# Nanobody design against a putative deoxynucleotide hydrolase

The target is a putative 2'-deoxynucleoside 5'-phosphate N-hydrolase 1 from the Patescibacteria group, possibly one domain of it. The site spans its N-terminus, a strand, and neighbouring loops and helices. All structures and effects here are model predictions, plausible but untested.

Target: MNKDIKIYFAGSIRGAEADRKNYLRIIKELKKRYIVLTEHVGNEKMLHKEKKLTDKEIESRDMRWLKEADFVVAEITSPSHGVGIELNESKHQKKPILCIHKNNDKKISAMISGCDDFFVASYTNIDDAISHVESFVKKNQ

Starting nanobody: QVQLVETGGGLVQPGGSLRLSCTASGFTFSDYIVTWYRQAPGKQRELVAVIFPDGDDTNYTDSVRGRFTISRDNTKNMVYLQMNSLKPEDTAVYYCNVLPKESWGQGTQVTVSS

In silico complex, binder last:
């Protein structure tokens, strides 16, 4: 890795267990390639780690991470108020934004799919998701 | 206010080893992404290594991969950079930081010279 590319990763772990495992693996694989700014762990053993920060401190940290990020990647398969807030803030900061979602029967919100600032891609497996991120980073460098 | 302190630099021959240490006053590393950067004279500061809060996830710039190892000891509130098989190209001032970024410390000089 010849550049310190920072990706703010927004997502929600709210789905079937198989989907959650794939989501966590996406984070782990991205960490091999990029500096991933996320409160989400890529290691299932760490899911039970106690939170030491207050909600105010978490919000402040996450907004500072977003400001420092070169790219924003949002996993939007499961709806999340937090992801929605992060996407809107990313848009106002004029960050390059990629939204990824599992290729399933569920519709993506029109507020995301209808917004020109959001590039949207579906994936079926982890390699597919990572390829979308790599292509997006290359295209928007 | 957070203050980052780097130690362990020095003069070493090519092929030698050094271990750098990063400590902080004013906060605890365990919940933070920790980075090592280096800056050679006349060049921009460049990323060397990163360690994530979940303990096992690390990454390195290609020029140091396989030679350098970043590690964390949360009981001592310390982060290390083990540097093996050092080359003259590794000569730089080495800095640690966290993300979100804090003020840079003074760094620690590493000089690899025969």
């Amino acid at each position: 890795m010849n550049k310190d590319i920072k990706i703010y990763f927004a997502g929600s772990i709210r789905g079937a267990e198989a989907d959650r495992k794939n989501y966590l693996r996406i984070i782990k694989e991205l960490k091999k390639r990029y500096i991933v700014l996320t409160e989400h762990v890529g290691n299932e053993k760490m899911l039970h780690k106690e939170k030491k920060l207050t909600d105010k401190e978490i919000e402040s940290r996450d907004m500072r991470w977003l400001k420092e990020a070169d790219f924003v990647v949002a996993e939007i398969t499961s709806p999340s108020h937090g992801v929605g807030i992060e996407l809107n803030e990313s848009k106002h900061q004029k960050k390059p934004i990629l939204c990824i979602h599992k290729n399933n029967d569920k519709k993506i919100s029109a507020m995301i799919s209808g917004c020109d600032d959001f590039f949207v891609a579906s994936y079926t497996n982890i390699d597919d998701a990572i390829s979308h991120v790599e292509s997006f980073v290359k295209k928007n460098q | 206010q957070v203050q980052l302190v780097e130690t362990g630099g020095g003069l070493v021959q090519p092929g030698g080893s050094l271990r750098l240490s990063c400590t902080a006053s004013g906060f605890t590393f365990s919940d933070y992404i920790v980075t090592w950067y280096r800056q050679a004279p006349g060049k921009q500061r460049e990323l060397v290594a990163v360690i994530f809060p979940d303990g096992d996830d690390t990454n390195y710039t290609d020029s140091v991969r396989g030679r350098f190892t970043i590690s964390r000891d949360n009981t001592k509130n310390m982060v290390y950079l083990q540097m093996n098989s050092l080359k003259p190209e590794d000569t730089a001032v080495y800095y640690c930081n966290v993300l979100p970024k804090e003020s840079w410390g003074q760094g620690t000089q590493v000089t690899v010279s025969s």

Numbering is sequential along each chain, with no antibody scheme. Substitutions are always in the binder, and the parent is the best design so far.

## The CDRs around target L37

The predicted affinity of I33T/F52Y/L99P, set against the parent, comes out far behind. In the parent, I33 (CDR1) and L99 (CDR3) both rest on target L37, while F52 (CDR2) covers target K31, I35 and V36. The mutant has no reliable pose, and no single substitution can be blamed.

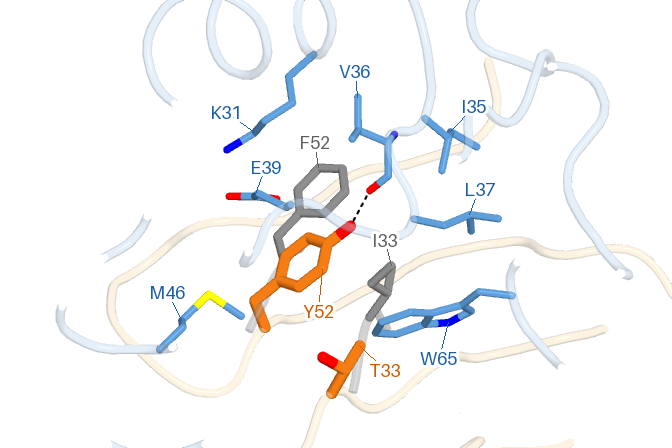
F52Y and I33T near target K31, I35, V36 and L37, with old side chains gray, new ones orange and target residues blue. Each close-up shows one of several predicted models, with close polar atoms joined by dashes; the text goes by what most predictions agree on, which may be fewer bonds.

P100W gives a much looser predicted hold. The CDR3 proline sits against target R61, R64 and W65, and with tryptophan the model finds no convincing complex. The indole is probably too bulky here.

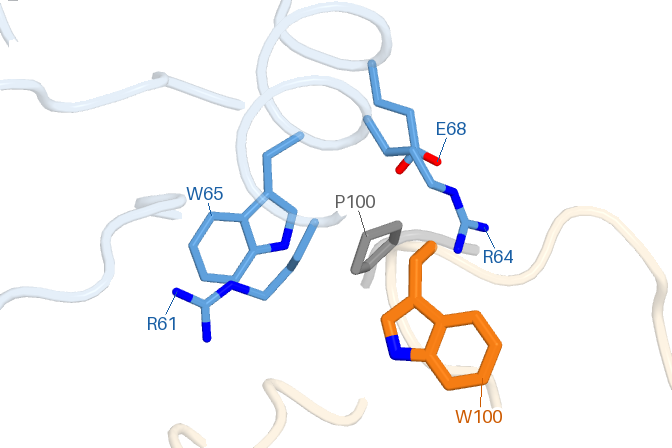
P100W laid onto the parent's pose, beside target R61, R64, W65 and E68.

Under S30H/I33L/D54H, interaction is expected to be strongly disfavoured. L33 still meets target L37, but H30 loses the backbone hydrogen bond to target K49. H54 gives up a salt bridge to target K31 and packing on V41 and M46, only grazing target K45 and L47. Binder K101 also loses its backbone bond to target R64.

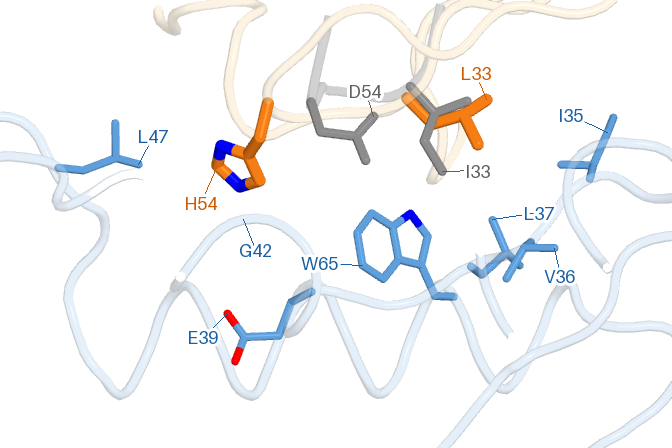
D54H and I33L with target I35, L37, E39, G42 and L47.

S30E/D54M/L99W falls far behind the parent in computed affinity. It alters the residues contacting target K49, K31 and L37 together, and no dependable pose remains. Lost charge pairing at 54 or crowding at 99 could contribute.

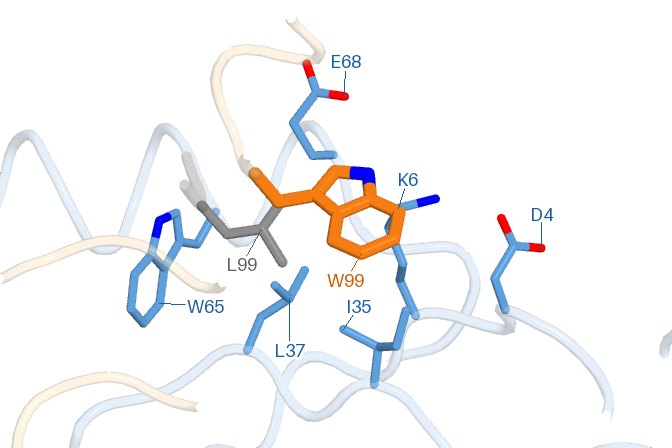
L99W among target K6, I35, L37, W65 and E68.

## CDR2 and the contacts near target R61 and E68

F52Y/D54N/P100G tightens the predicted hold and becomes the parent. Y52 stays on target K31 and adds a hydrogen bond to the target's V36 backbone, a natural use for its hydroxyl. G100 trades proline's packing for a backbone bond to target E68. N54 loses the salt bridge and merely brushes target G42.

Elsewhere, the links from S30 to target K49 and D57 to target K28 disappear, as does an unfavourable approach of K101 to target K6. The new hydrogen bonds may outweigh the losses, but the credit is shared.

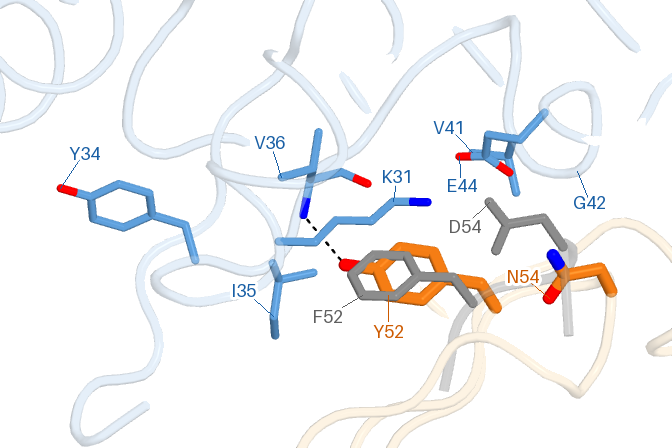
F52Y and D54N beside target K31, V36, V41 and G42.

Under D31A, interaction is predicted to be favoured, and the mutant is carried forward. Aspartate and alanine at this CDR1 position both touch target L53 and bond through the backbone to target R61, so the local contacts do not explain the gain. Further away, binder E102 gains a salt bridge to target R64, while framework T61 and D62 lose their bonds to target M1.

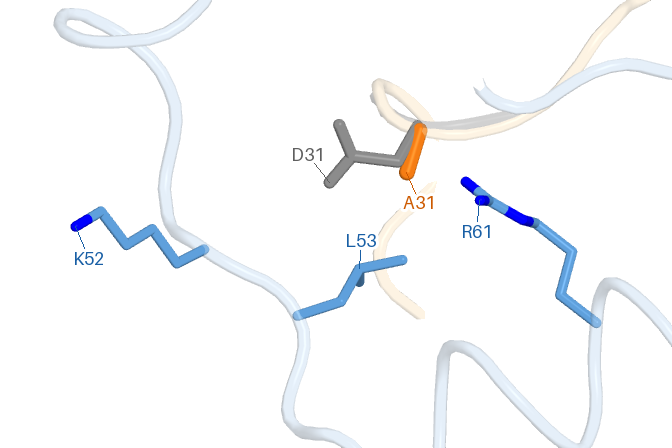
D31A beside target K52, L53 and R61.

The modelled affinity of L99T comes out far below the parent's. Leucine packs on target K6 and L37 and makes a backbone bond to target W65; threonine keeps only L37. CDR1 also loses target L53 and R61. A small, polar, beta-branched residue seems to fill this spot poorly.

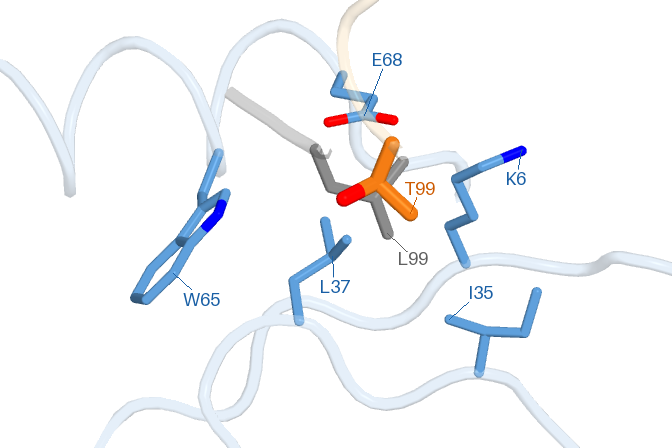
L99T with target K6, L37, W65 and E68.

G100Q greatly loosens the computed hold. The backbone bond to target E68 gives way to glancing contact with target R64, W65 and E68, and CDR1 again loses target L53 and R61. A side chain here may keep the backbone from approaching closely.

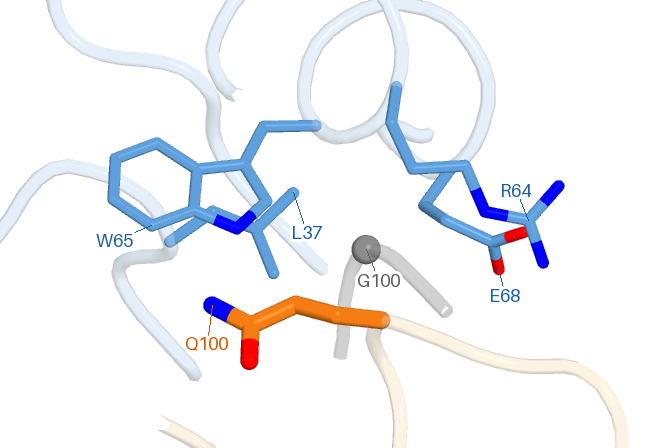
G100Q facing target R64, W65 and E68.

## CDR2 along target K31 and the adjoining loop

With D57P, the model strongly disfavours interaction. D57 packs against target K31 and pairs with its charge, whereas proline makes no lasting contact. New packing by binder V50, Y52 and P53 accompanies lost CDR1 contacts. The missing salt bridge is a likely cause, though proline may also distort CDR2.

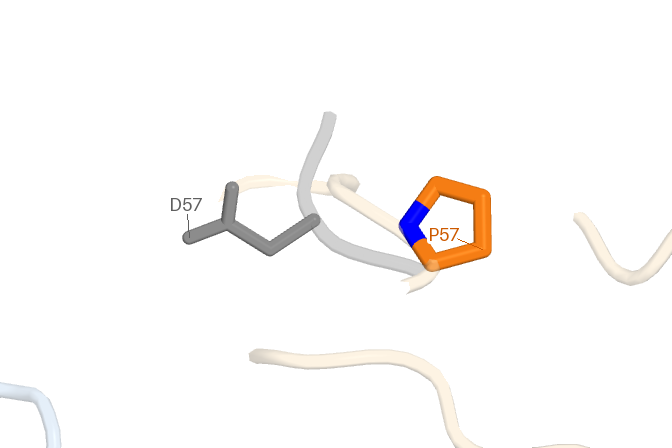
D57P, with the parent laid onto the new pose and no target residue close enough to draw.

N54R trails the parent by a wide margin in predicted affinity. Asparagine only skims target G42 and N43, yet arginine leaves no credible pose. Those light contacts explain little, though a positive charge may sit badly among the loop's lysines.

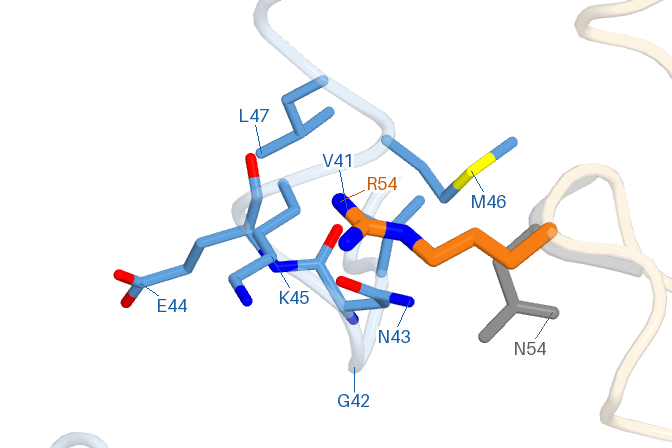
N54R laid onto the parent's pose, along target V41 to L47.

N54Y/N59F/G100L loosens the expected hold. Y54 packs widely across target E39, H40, M46, K49 and E50, with hydrogen bonds to target E39, E50 and R61. However, F59 loses asparagine's packing on target M1 and its bonds to the target's K31 and K32 backbone, which a phenyl ring cannot make. L100 swaps the bond to target E68 for packing on R64, and L99 loses its bond to target W65. These losses appear to outweigh what tyrosine adds.

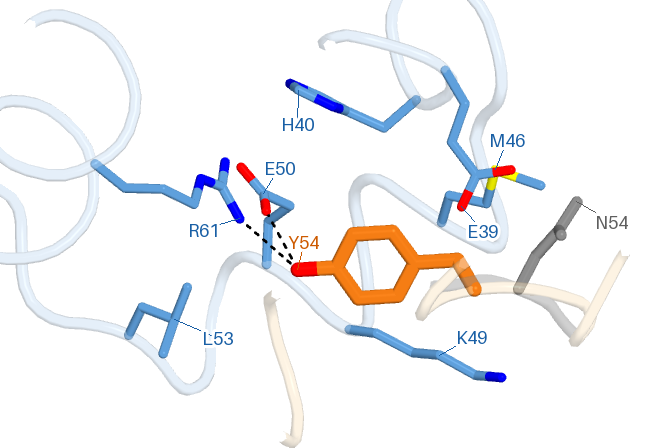
N54Y among target E39, H40, M46, K49, E50 and R61.

## CDR3 and the surface around target I35

Under S30N/L99R/G100A, interaction is predicted to be heavily disfavoured. The mutant has no trustworthy pose. S30 has only a faint contact with target E50 to lose, so suspicion falls on CDR3, where arginine would bring like charge toward target K6 and alanine might hinder the bond to target E68.

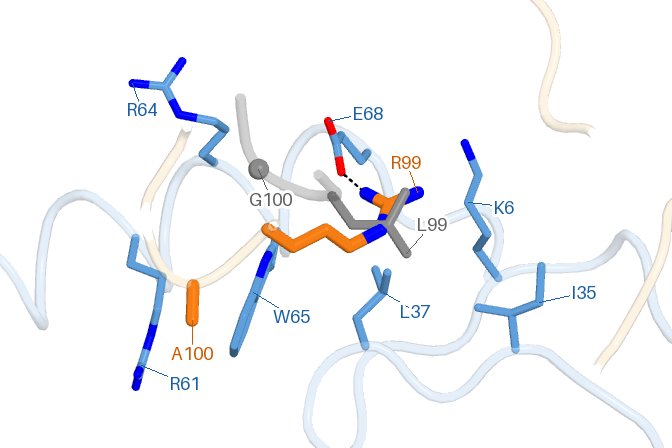
L99R and G100A with target K6, L37, W65 and E68.

The computed affinity of V50Q lands far behind the parent's. V50, in CDR2, packs on target M1, and with glutamine the model cannot settle on a pose. A longer, polar side chain probably suits this greasy contact poorly.

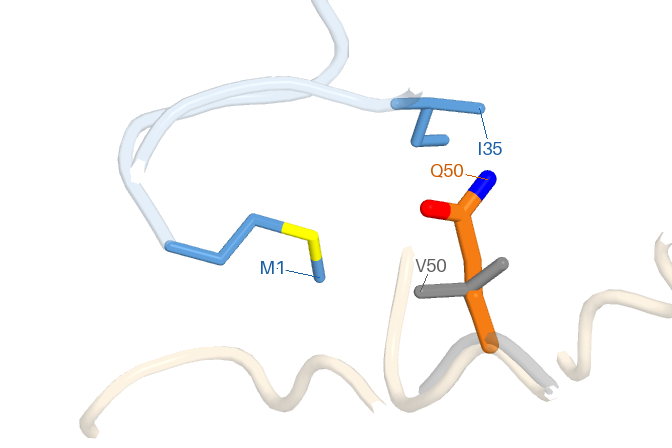
V50Q laid onto the parent's pose, near target M1 and I35.

T28L/D56E/D57I makes the modelled hold much looser. The pose shifts, L28 lacks threonine's contact with target L53, and I57 loses target K31. E56, previously an aspartate with no steady contact, takes over the K31 salt bridge but lies near the like charge of target E39. Moving the acid along CDR2 does not rescue this combination.

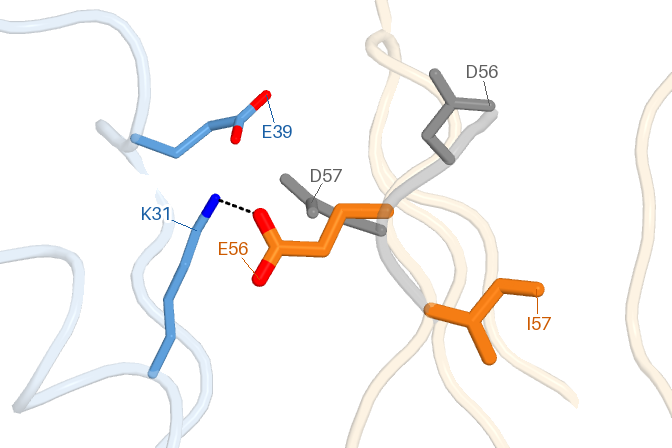
D57I and D56E near target K31 and E39, with the parent laid onto the new pose.

Under A31D/T35V/L99P, interaction is predicted to be favoured, and this mutant becomes the parent. Valine at 35 in CDR1 turns a marginal touch on target I35 into nonpolar packing. P99 keeps leucine's contacts with target K6, L37 and W65, so proline is tolerated in this background despite its part in I33T/F52Y/L99P. The restored D31 no longer contacts the target, and binder I33 and L47 lose target W65 and I35 respectively. Binder Y52 and P53 gain packing on target E39, though D57 also nears its charge. No substitution can be credited alone.

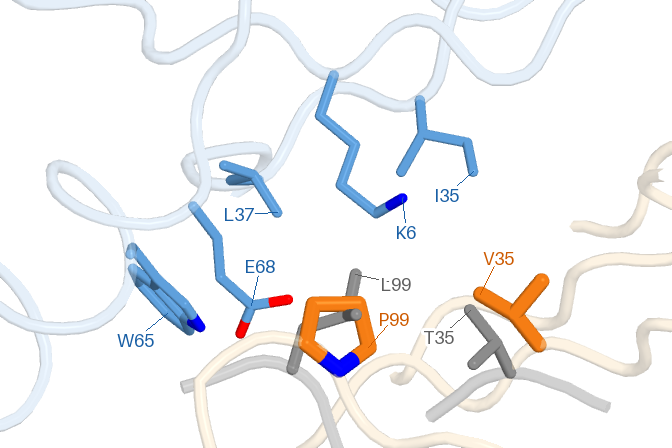
L99P and T35V with target K6, I35, L37 and W65.

## What the target wants

The best design carries T35V/F52Y/D54N/L99P/P100G relative to the start. Its predicted binding is far better, and its interface is modelled with confidence.

Final nanobody: QVQLVETGGGLVQPGGSLRLSCTASGFTFSDYIVVWYRQAPGKQRELVAVIYPNGDDTNYTDSVRGRFTISRDNTKNMVYLQMNSLKPEDTAVYYCNVPGKESWGQGTQVTVSS

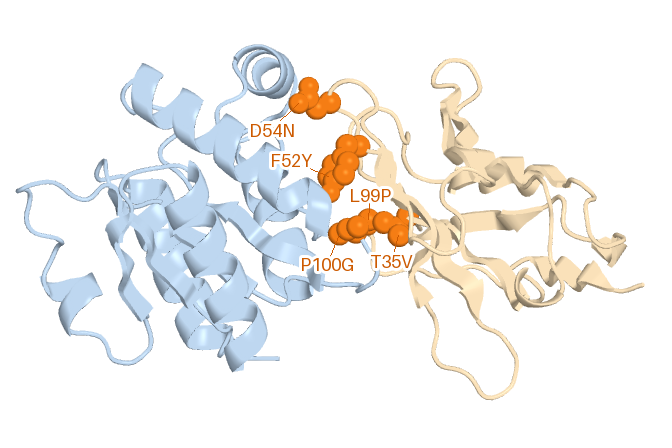
The final complex, with the target pale blue, the binder pale orange and side chains that differ from the start as orange spheres.

The predictions favour a nonpolar centre: I33, V35 and proline or leucine at 99 over target I35 and L37, with V50 and framework L47 on target M1. Around it, they favour hydrogen bonds involving the backbone. Y52 reaches target Y34 and V36, N59 reaches target K31 and K32, and the main chain at 99 and G100 meets target W65 and E68. Framework Y37 bonds to target D4 and K6, and T61 and D62 to target N2. The acids D57 and E102 pair with target K31 and K67.

The clearest things to avoid, each tested alone, are tryptophan or glutamine at 100, threonine at 99, glutamine at 50, arginine at 54 and proline at 57. Position 31 appears to depend on its background. Tyrosine at 54 remains untested by itself, but its mutant suggests that extra packing may not repay the loss of backbone hydrogen bonds elsewhere.